Reworking a minibinder against a hydrogenase maturation protease

The starting design is a 67-residue minibinder that rests two helices against a hydrogenase maturation protease from Nostocales. Nothing here has been measured: the structures and all effects on binding are a model's predictions.

Target sequence, possibly a single domain: MQPVIVIGYGNELRGDDAIGQQVAKVVKYWCLSSVESIAIHQLTPELAEPLANSRLAIFVDACINSQSHEVQVQPLLPNESNTINPHTSDPRTLLSLAQFLYGNSPKAWLITVPGENFKLCDRISLTAQKGITTALSKIMQILEQNNNSWMNSE

Starting binder: MLTEEERLELLARFYVRLKKRAREAREAGDEEDLEKLLRLMENFMDEYGNPEVLEAIERNEREAERQ

The predicted pose of the binder on its target:
């Protein structure tokens, strides 16, 4: 099984908080055999198993404080704390859970996309639409940078 | 996109993994890990312990016993 997982999360009923799920849905539409993409309302502990079985994880989330209106990409490491619980909004806690339970945690990235409106709304803003396009480009770059195997058929 | 069935199986396997790790921690005398694992098990049941999950756990526990 190809070991890349994309997890986009957020509440689709809260305007631009849908960004993460929208990105994950587009990545799933790419139908890449090496990439599993999950759109989910919130991070939950059962995701620790697929994470532990992956070499690379890309998390996508909306950012409420849109100081620069820039999509950001940052590497993630499991946090050092033993704050382990079954419900978390922090992907680093989920990476720590994978390490704790399965002895393995993937190389991981967090992409944060700025949003403008997080009120009860089933639409995303124009700013969020542009951010989604940028996030997809960043995901493609990460996939290309981490696809250095000549045996990868994709 | 996870189906409901796929997520149910992941939830069940997660709990079975917690139980396995708790048994290992108890046998090793690792009281710190045991406490964390027991707490995770309790929190899991509070949040996810509905009949469908419990049935899936029982099924996965039987499969794990064959190992």
């Amino acid at each position: 099984m190809q070991p890349v997982i994309v997890i986009g999360y957020g509440n689709e009923l809260r305007g631009d908080d849908a960004i993460g799920q929208q990105v994950a849905k587009v990545v799933k539409y790419w139908c890449l055999s090496s990439v599993e993409s999950i759109a989910i309302h919130q991070l939950t502990p059962e995701l620790a198993e697929p994470l532990a079985n992956s070499r690379l994880a890309i998390f996508v989330d909306a950012c409420i404080n849109s100081q620069s209106h820039e999509v950001q990409v940052q590497p993630l490491l499991p946090n050092e704390s033993n704050t382990i619980n079954p419900h978390t909004s922090d992907p680093r806690t989920l990476l720590s859970l994978a390490q704790f339970l399965y002895g393995n945690s993937p190389k991981a990235w967090l992409i944060t996309v700025p949003g403008e409106n997080f009120k009860l709304c089933d639409r995303i803003s124009l700013t969020a639409q542009k951010g989604i396009t940028t996030a997809l480009s960043k995901i493609m770059q990460i996939l290309e940078q981490n696809n250095n195997s000549w045996m990868n058929s994709e | 996109m996870l189906t409901e069935e796929e997520r149910l199986e992941l939830l069940a396997r997660f709990y079975v993994r917690l139980k396995k790790r708790a048994r290992e921690a108890r046998e090793a005398g690792d009281e710190e890990d045991l406490e964390k694992l027991l707490r995770l098990m309790e929190n899991f049941m509070d949040e996810y312990g509905n009949p469908e999950v419990l049935e899936a756990i029982e099924r996965n526990e039987r499969e794990a016993e064959r190992q």

The binder's first helix pairs Arg7 and Arg13 with target Glu46 and Glu49, and sets Phe14 against target Pro45, Glu46, Leu97 and Leu101. Its second helix covers target Phe100 and reaches the target loop containing Ile84 and Pro86. Each variant is built on and compared with the best design so far, the current lead.

Q: What does R7Q/E32R do?

A: It is predicted to be tolerated, with no real change. Binder Gln7 trades the salt bridge to target Glu46 for a hydrogen bond and packing, which may compensate. Binder position 32 makes no lasting contact either way. The starting design remains the current lead.

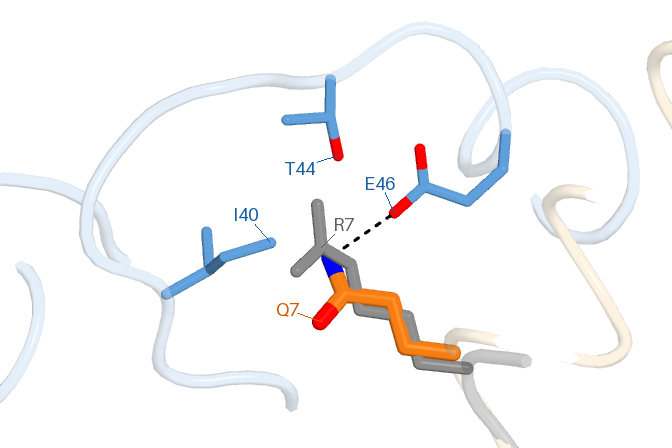
R7Q near target Ile40, Thr44 and Glu46, with the old side chain gray, the new one orange and target residues blue. These views use one predicted model apiece and draw its polar contacts as dashes; the text counts only contacts that most of the models share.

Q: How does K36I/N43H fare?

A: Predicted binding is stronger, and this becomes the current lead. Binder Ile36 keeps lysine's contact with target Phe100 and exchanges target Asn82 for Ile84, which binder Leu40 releases. Binder His43 retains target Pro86 and adds His87. Isoleucine plausibly suits its two hydrophobic neighbors better than a charged lysine does, though either replacement could supply the gain.

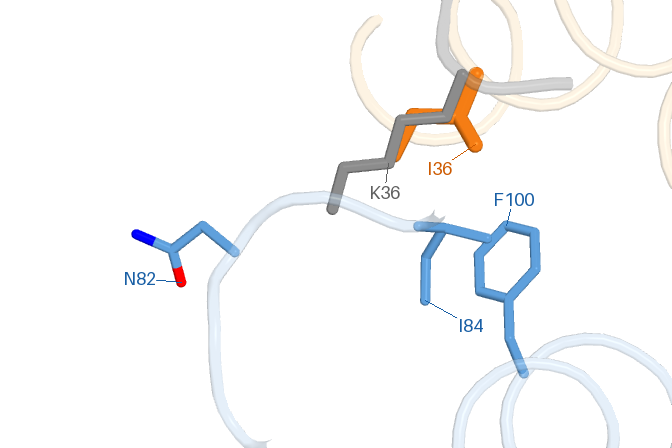
K36I beside target Asn82, Ile84 and Phe100.

Q: What about R13L/R39V?

A: This variant is far inferior by the score. Binder Leu13 only grazes target Glu49, where arginine forms a salt bridge, and binder Leu10 loses target Pro50. Position 39 of the binder has no stable contact before or after, so the missing charge pair is the likelier cause.

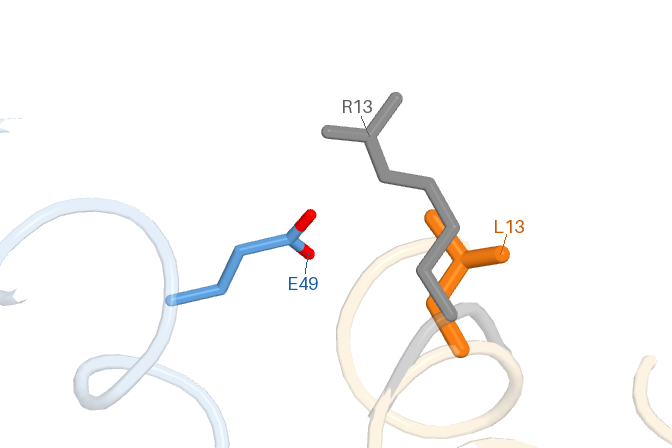
R13L beside target Glu49.

Q: What happens with L2F/L11D?

A: It is expected to be a weaker binder. Binder Phe2 extends leucine's contact with target Ile38 to Ile40 and Leu47. However, binder Asp11 puts a negative charge against target Glu46, where the lead has a neutral leucine. Repulsion may outweigh the added packing.

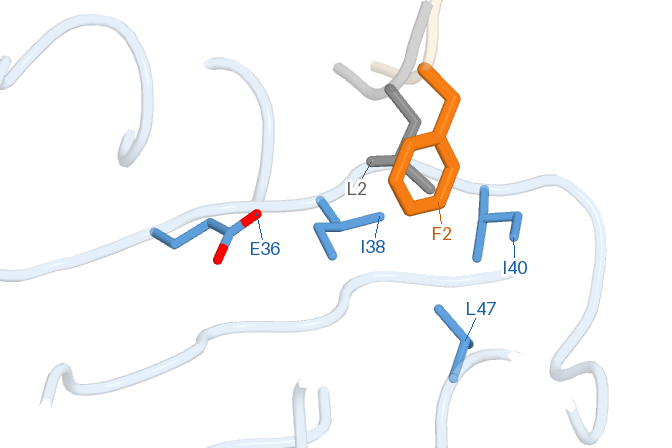
L2F among target Glu36, Ile38, Ile40 and Leu47.

Q: How does M1S/F14Y compare?

A: It is superior by the score and is carried forward as the current lead. Binder Ser1 keeps methionine's contact with target Ala39 but drops Lys25. Binder Tyr14 stays on target Pro45, Glu46 and Leu101 while losing Leu97. No new hydrogen bond appears, and the contacts do not explain the gain.

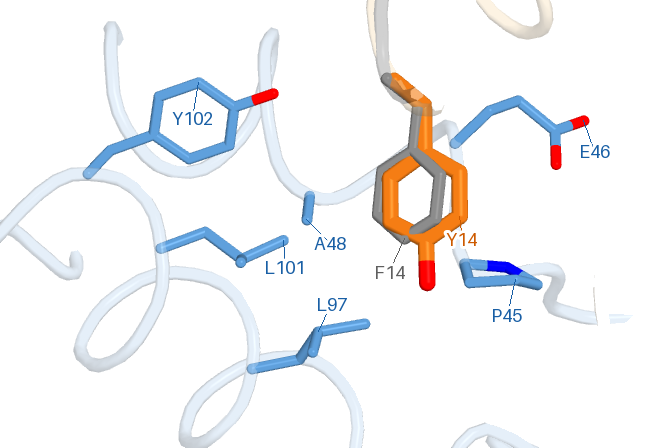
F14Y among target Pro45, Glu46, Leu97 and Leu101.

Q: What comes of L10N/L40T?

A: Predicted binding is much weaker. Binder Asn10 holds on to target Glu46 but loses Pro50, while binder Thr40 gives up target Pro86 and only brushes Ile84. Both replacements swap leucine for a polar side chain, probably removing useful hydrophobic cover from the proline rings.

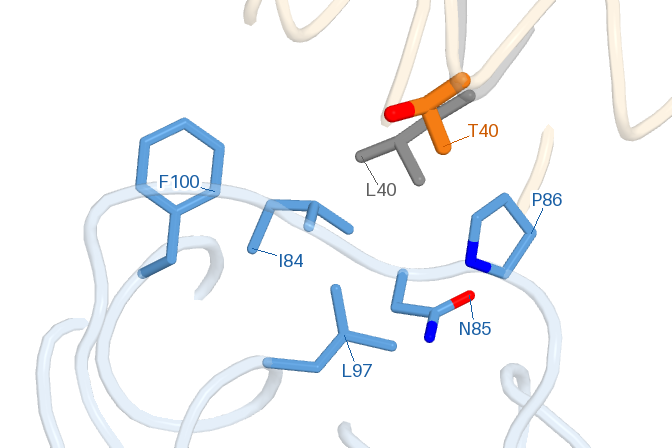
L40T near target Ile84, Pro86, Leu97 and Phe100.

Q: And Y14F/L40V?

A: The pair is predicted to be severely damaging. Binder Phe14 regains target Leu97, but binder Val40 scarcely reaches target Ile84 and Pro86, whereas leucine sits against Pro86. Valine is still hydrophobic, so its shorter reach may be the trouble, although the reversion at position 14 could contribute.

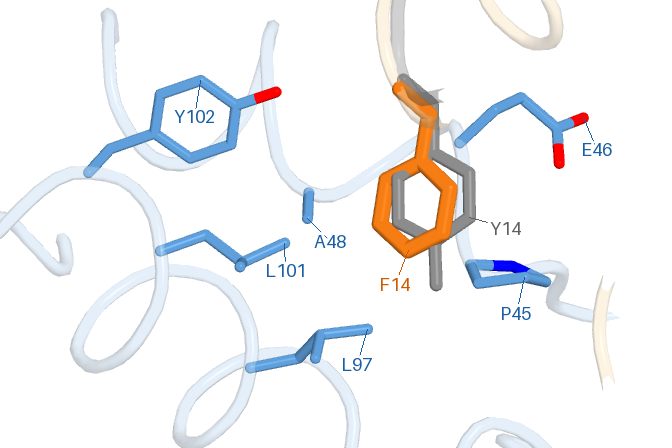
Y14F among target Pro45, Glu46, Leu97 and Leu101.

Q: What is the effect of R7E/L40Y?

A: The result is inferior by the score. Binder Glu7 turns the salt bridge with target Glu46 into a meeting of like charges, and binder Tyr40 lies on target Ile84 and Leu97 instead of Pro86. Both repulsion and shifted packing are plausible costs.

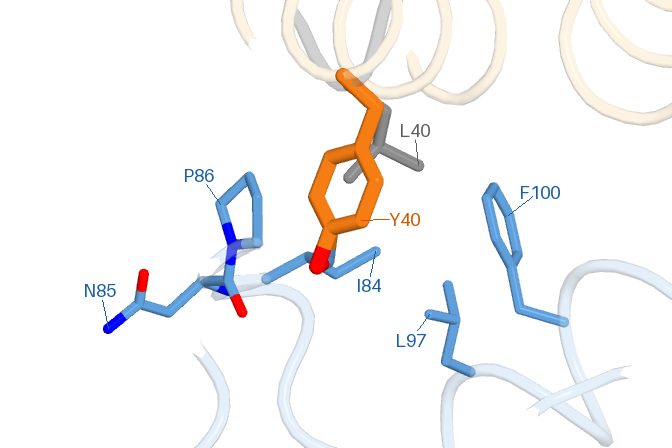
L40Y near target Ile84, Pro86, Leu97 and Phe100.

Q: Where does R13E/L18Y land?

A: It is expected to be a far weaker binder, and the model cannot place it reliably. In the current lead, binder Arg13 pairs with target Glu49 and binder Leu18 touches target Leu101. Charge reversal could repel the former target residue and a bulky ring could crowd the latter, but there are no dependable new contacts to check.

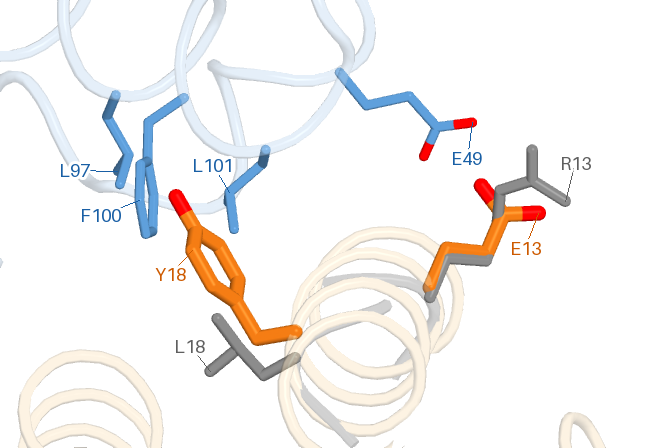
L18Y and R13E laid onto the current lead's pose, with target Glu49, Leu97, Phe100 and Leu101.

Q: What does Y14F/Y48R do?

A: Predicted binding is essentially unchanged, so the current lead stays. Binder Phe14 again picks up target Leu97, and binder Arg48 forms a salt bridge with target Glu46, which tyrosine only skims. The replacements may both be neutral or may cancel. This makes Val40 the likelier source of the large loss in Y14F/L40V.

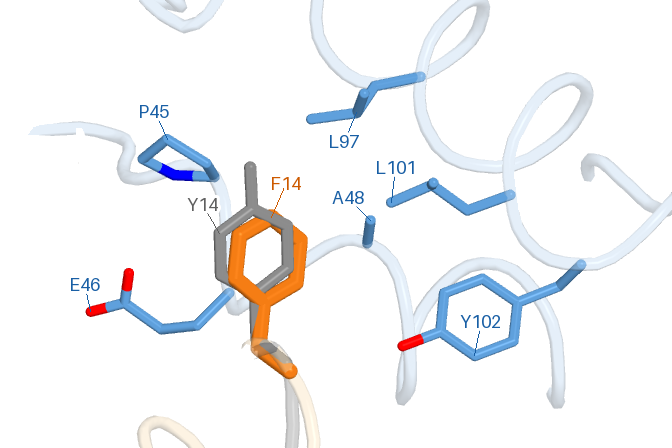
Y14F with target Pro45, Glu46, Leu97 and Leu101.

Q: How about L2M/L40F?

A: This is predicted to be damaging. Binder Met2 touches target Ile38 just as leucine does. Binder Phe40 keeps target Pro86 and adds Ile84, Asn85 and Leu97, but binder Ile36 loses its hold on target Ile84. The larger ring may gain its contacts at a neighbor's expense.

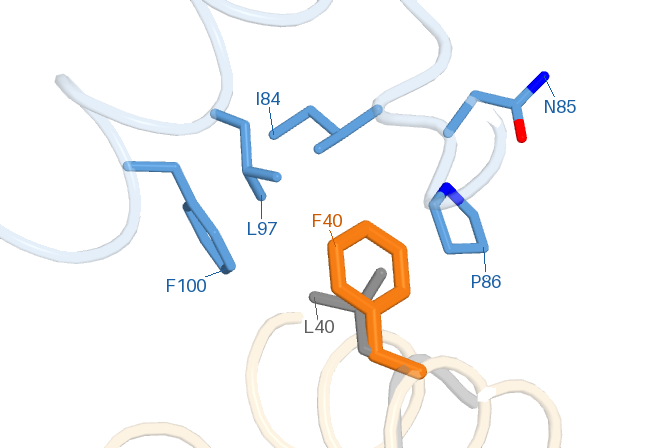
L40F near target Ile84, Asn85, Pro86 and Leu97.

Q: What follows from R7Q/L37Y?

A: Predicted binding is far weaker, with no trustworthy arrangement of the complex. The lead uses binder Arg7 to pair with target Glu46 and binder Leu37 to cover target Phe100. Since R7Q is tolerated in an earlier variant, suspicion falls on Tyr37, which may be too large for that spot.

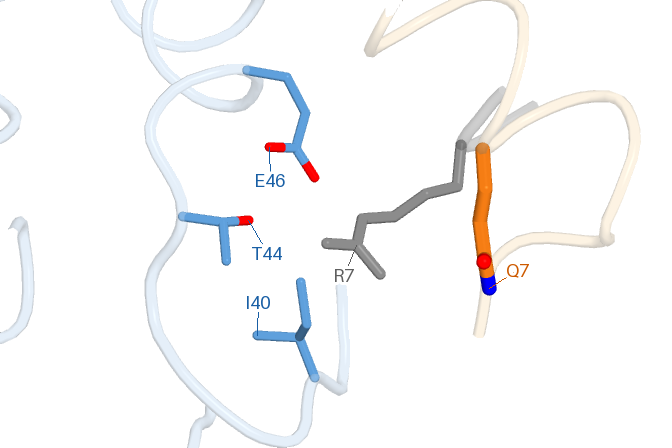
R7Q laid onto the current lead's pose, with target Ile40, Thr44 and Glu46.

Q: How does L10G/D33I perform?

A: By the score, it is inferior. Binder Gly10 loses leucine's packing against target Glu46 and Pro50, keeping only a trace of contact with Glu46. Binder Ile33 meets target Phe100 as aspartate does. Glycine seems the likelier cause, since it removes a side chain and tends to loosen helices.

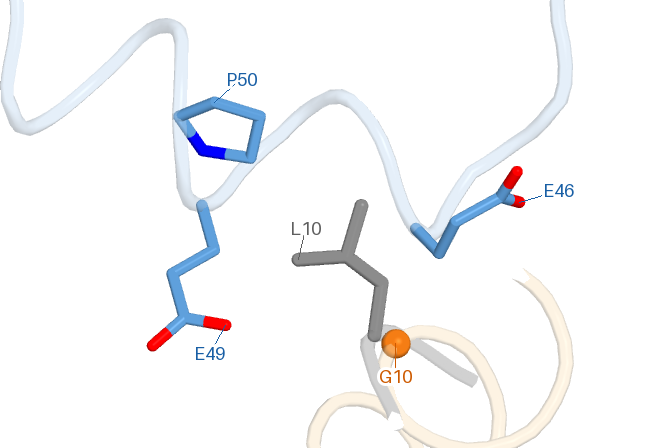
L10G beside target Glu46, Glu49 and Pro50.

Q: What happens with Y14D/L37W?

A: The combination is predicted to be highly damaging, and its position on the target is uncertain. Binder Asp14 would replace an aromatic ring lying on target Pro45 and Leu101 with a negative charge near target Glu46. Binder Trp37 would add considerable bulk where leucine meets target Phe100. Either could disrupt the interface.

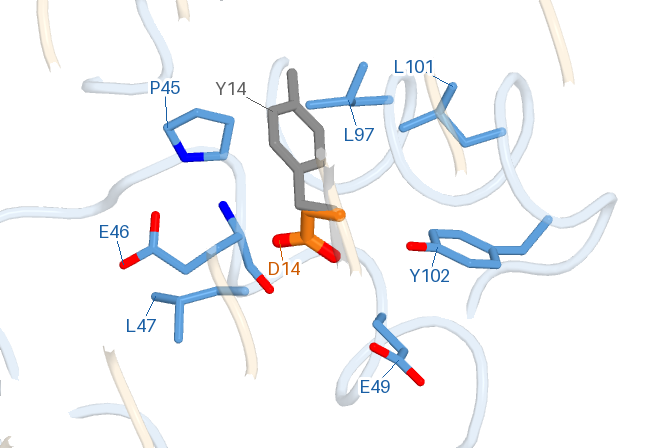
Y14D laid onto the current lead's pose, with target Pro45, Glu46, Glu49 and Leu101.

Q: And L2D/R7F?

A: A weaker binder is expected. Binder Asp2 loses leucine's contact with target Ile38, while binder Phe7 leaves target Glu46 for target Ile38 and Ile40. The new hydrophobic packing apparently cannot make up for losing both the salt bridge and the leucine contact.

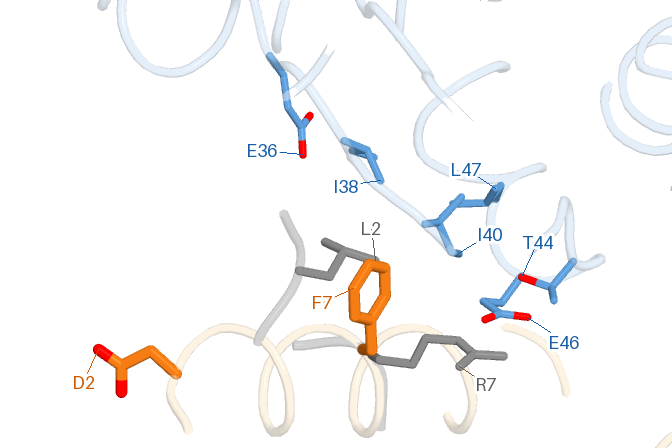
R7F and L2D near target Ile38, Ile40 and Glu46.

Q: What does L18R/L40A do?

A: It is far inferior by the score, and the model settles on no reliable placement. Binder Arg18 would bring charge to the contact with hydrophobic target Leu101, and binder Ala40 is probably too short to reach target Pro86 as leucine does. Their effects cannot be separated.

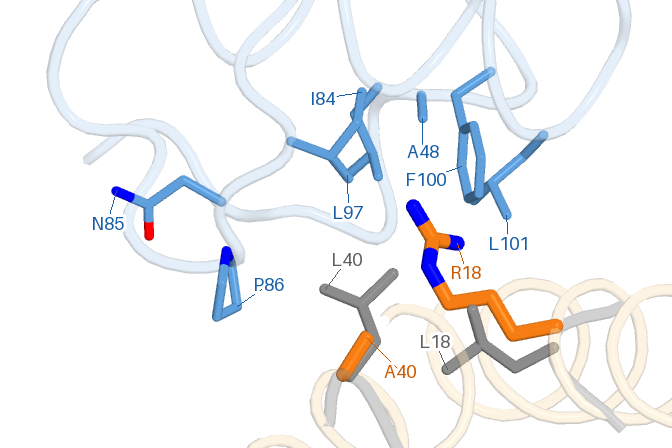
L40A and L18R laid onto the current lead's pose, with target Ile84, Pro86, Phe100 and Leu101.

The best design overall carries M1S/F14Y/K36I/N43H. Its predicted binding is much stronger than the starting design's, and its interface is modelled with confidence.

Final binder: SLTEEERLELLARYYVRLKKRAREAREAGDEEDLEILLRLMEHFMDEYGNPEVLEAIERNEREAERQ

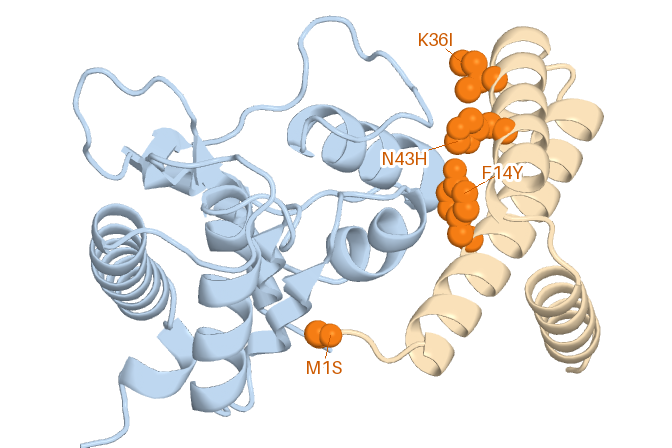
The final complex, with the target pale blue, the binder pale orange and side chains that differ from the start as orange spheres.

What this target wants has to be inferred, because every replacement comes paired with another. Along the binder's first helix, the predictions favor positive charge facing target Glu46 and Glu49: arginine at 13, and arginine or possibly glutamine at 7. They also favor leucines at binder positions 10, 11 and 18, and an aromatic ring at 14 over target Pro45 and Leu101. Binder Arg17 and Arg21 hydrogen-bond to the target backbone at Leu101 and Phe100, though neither is varied.

On the binder's second helix, the predictions favor Ile36 together with His43 against the target's Ile84 to Pro86 loop, Leu37 on target Phe100, and Leu40 on target Pro86. Every variant that replaces binder Leu40 has weaker predicted binding, more so with small side chains than with aromatic ones. The binder changes to avoid appear to be acidic residues facing the target's glutamates, bulky rings at 37, and smaller or more polar substitutes for the interface leucines.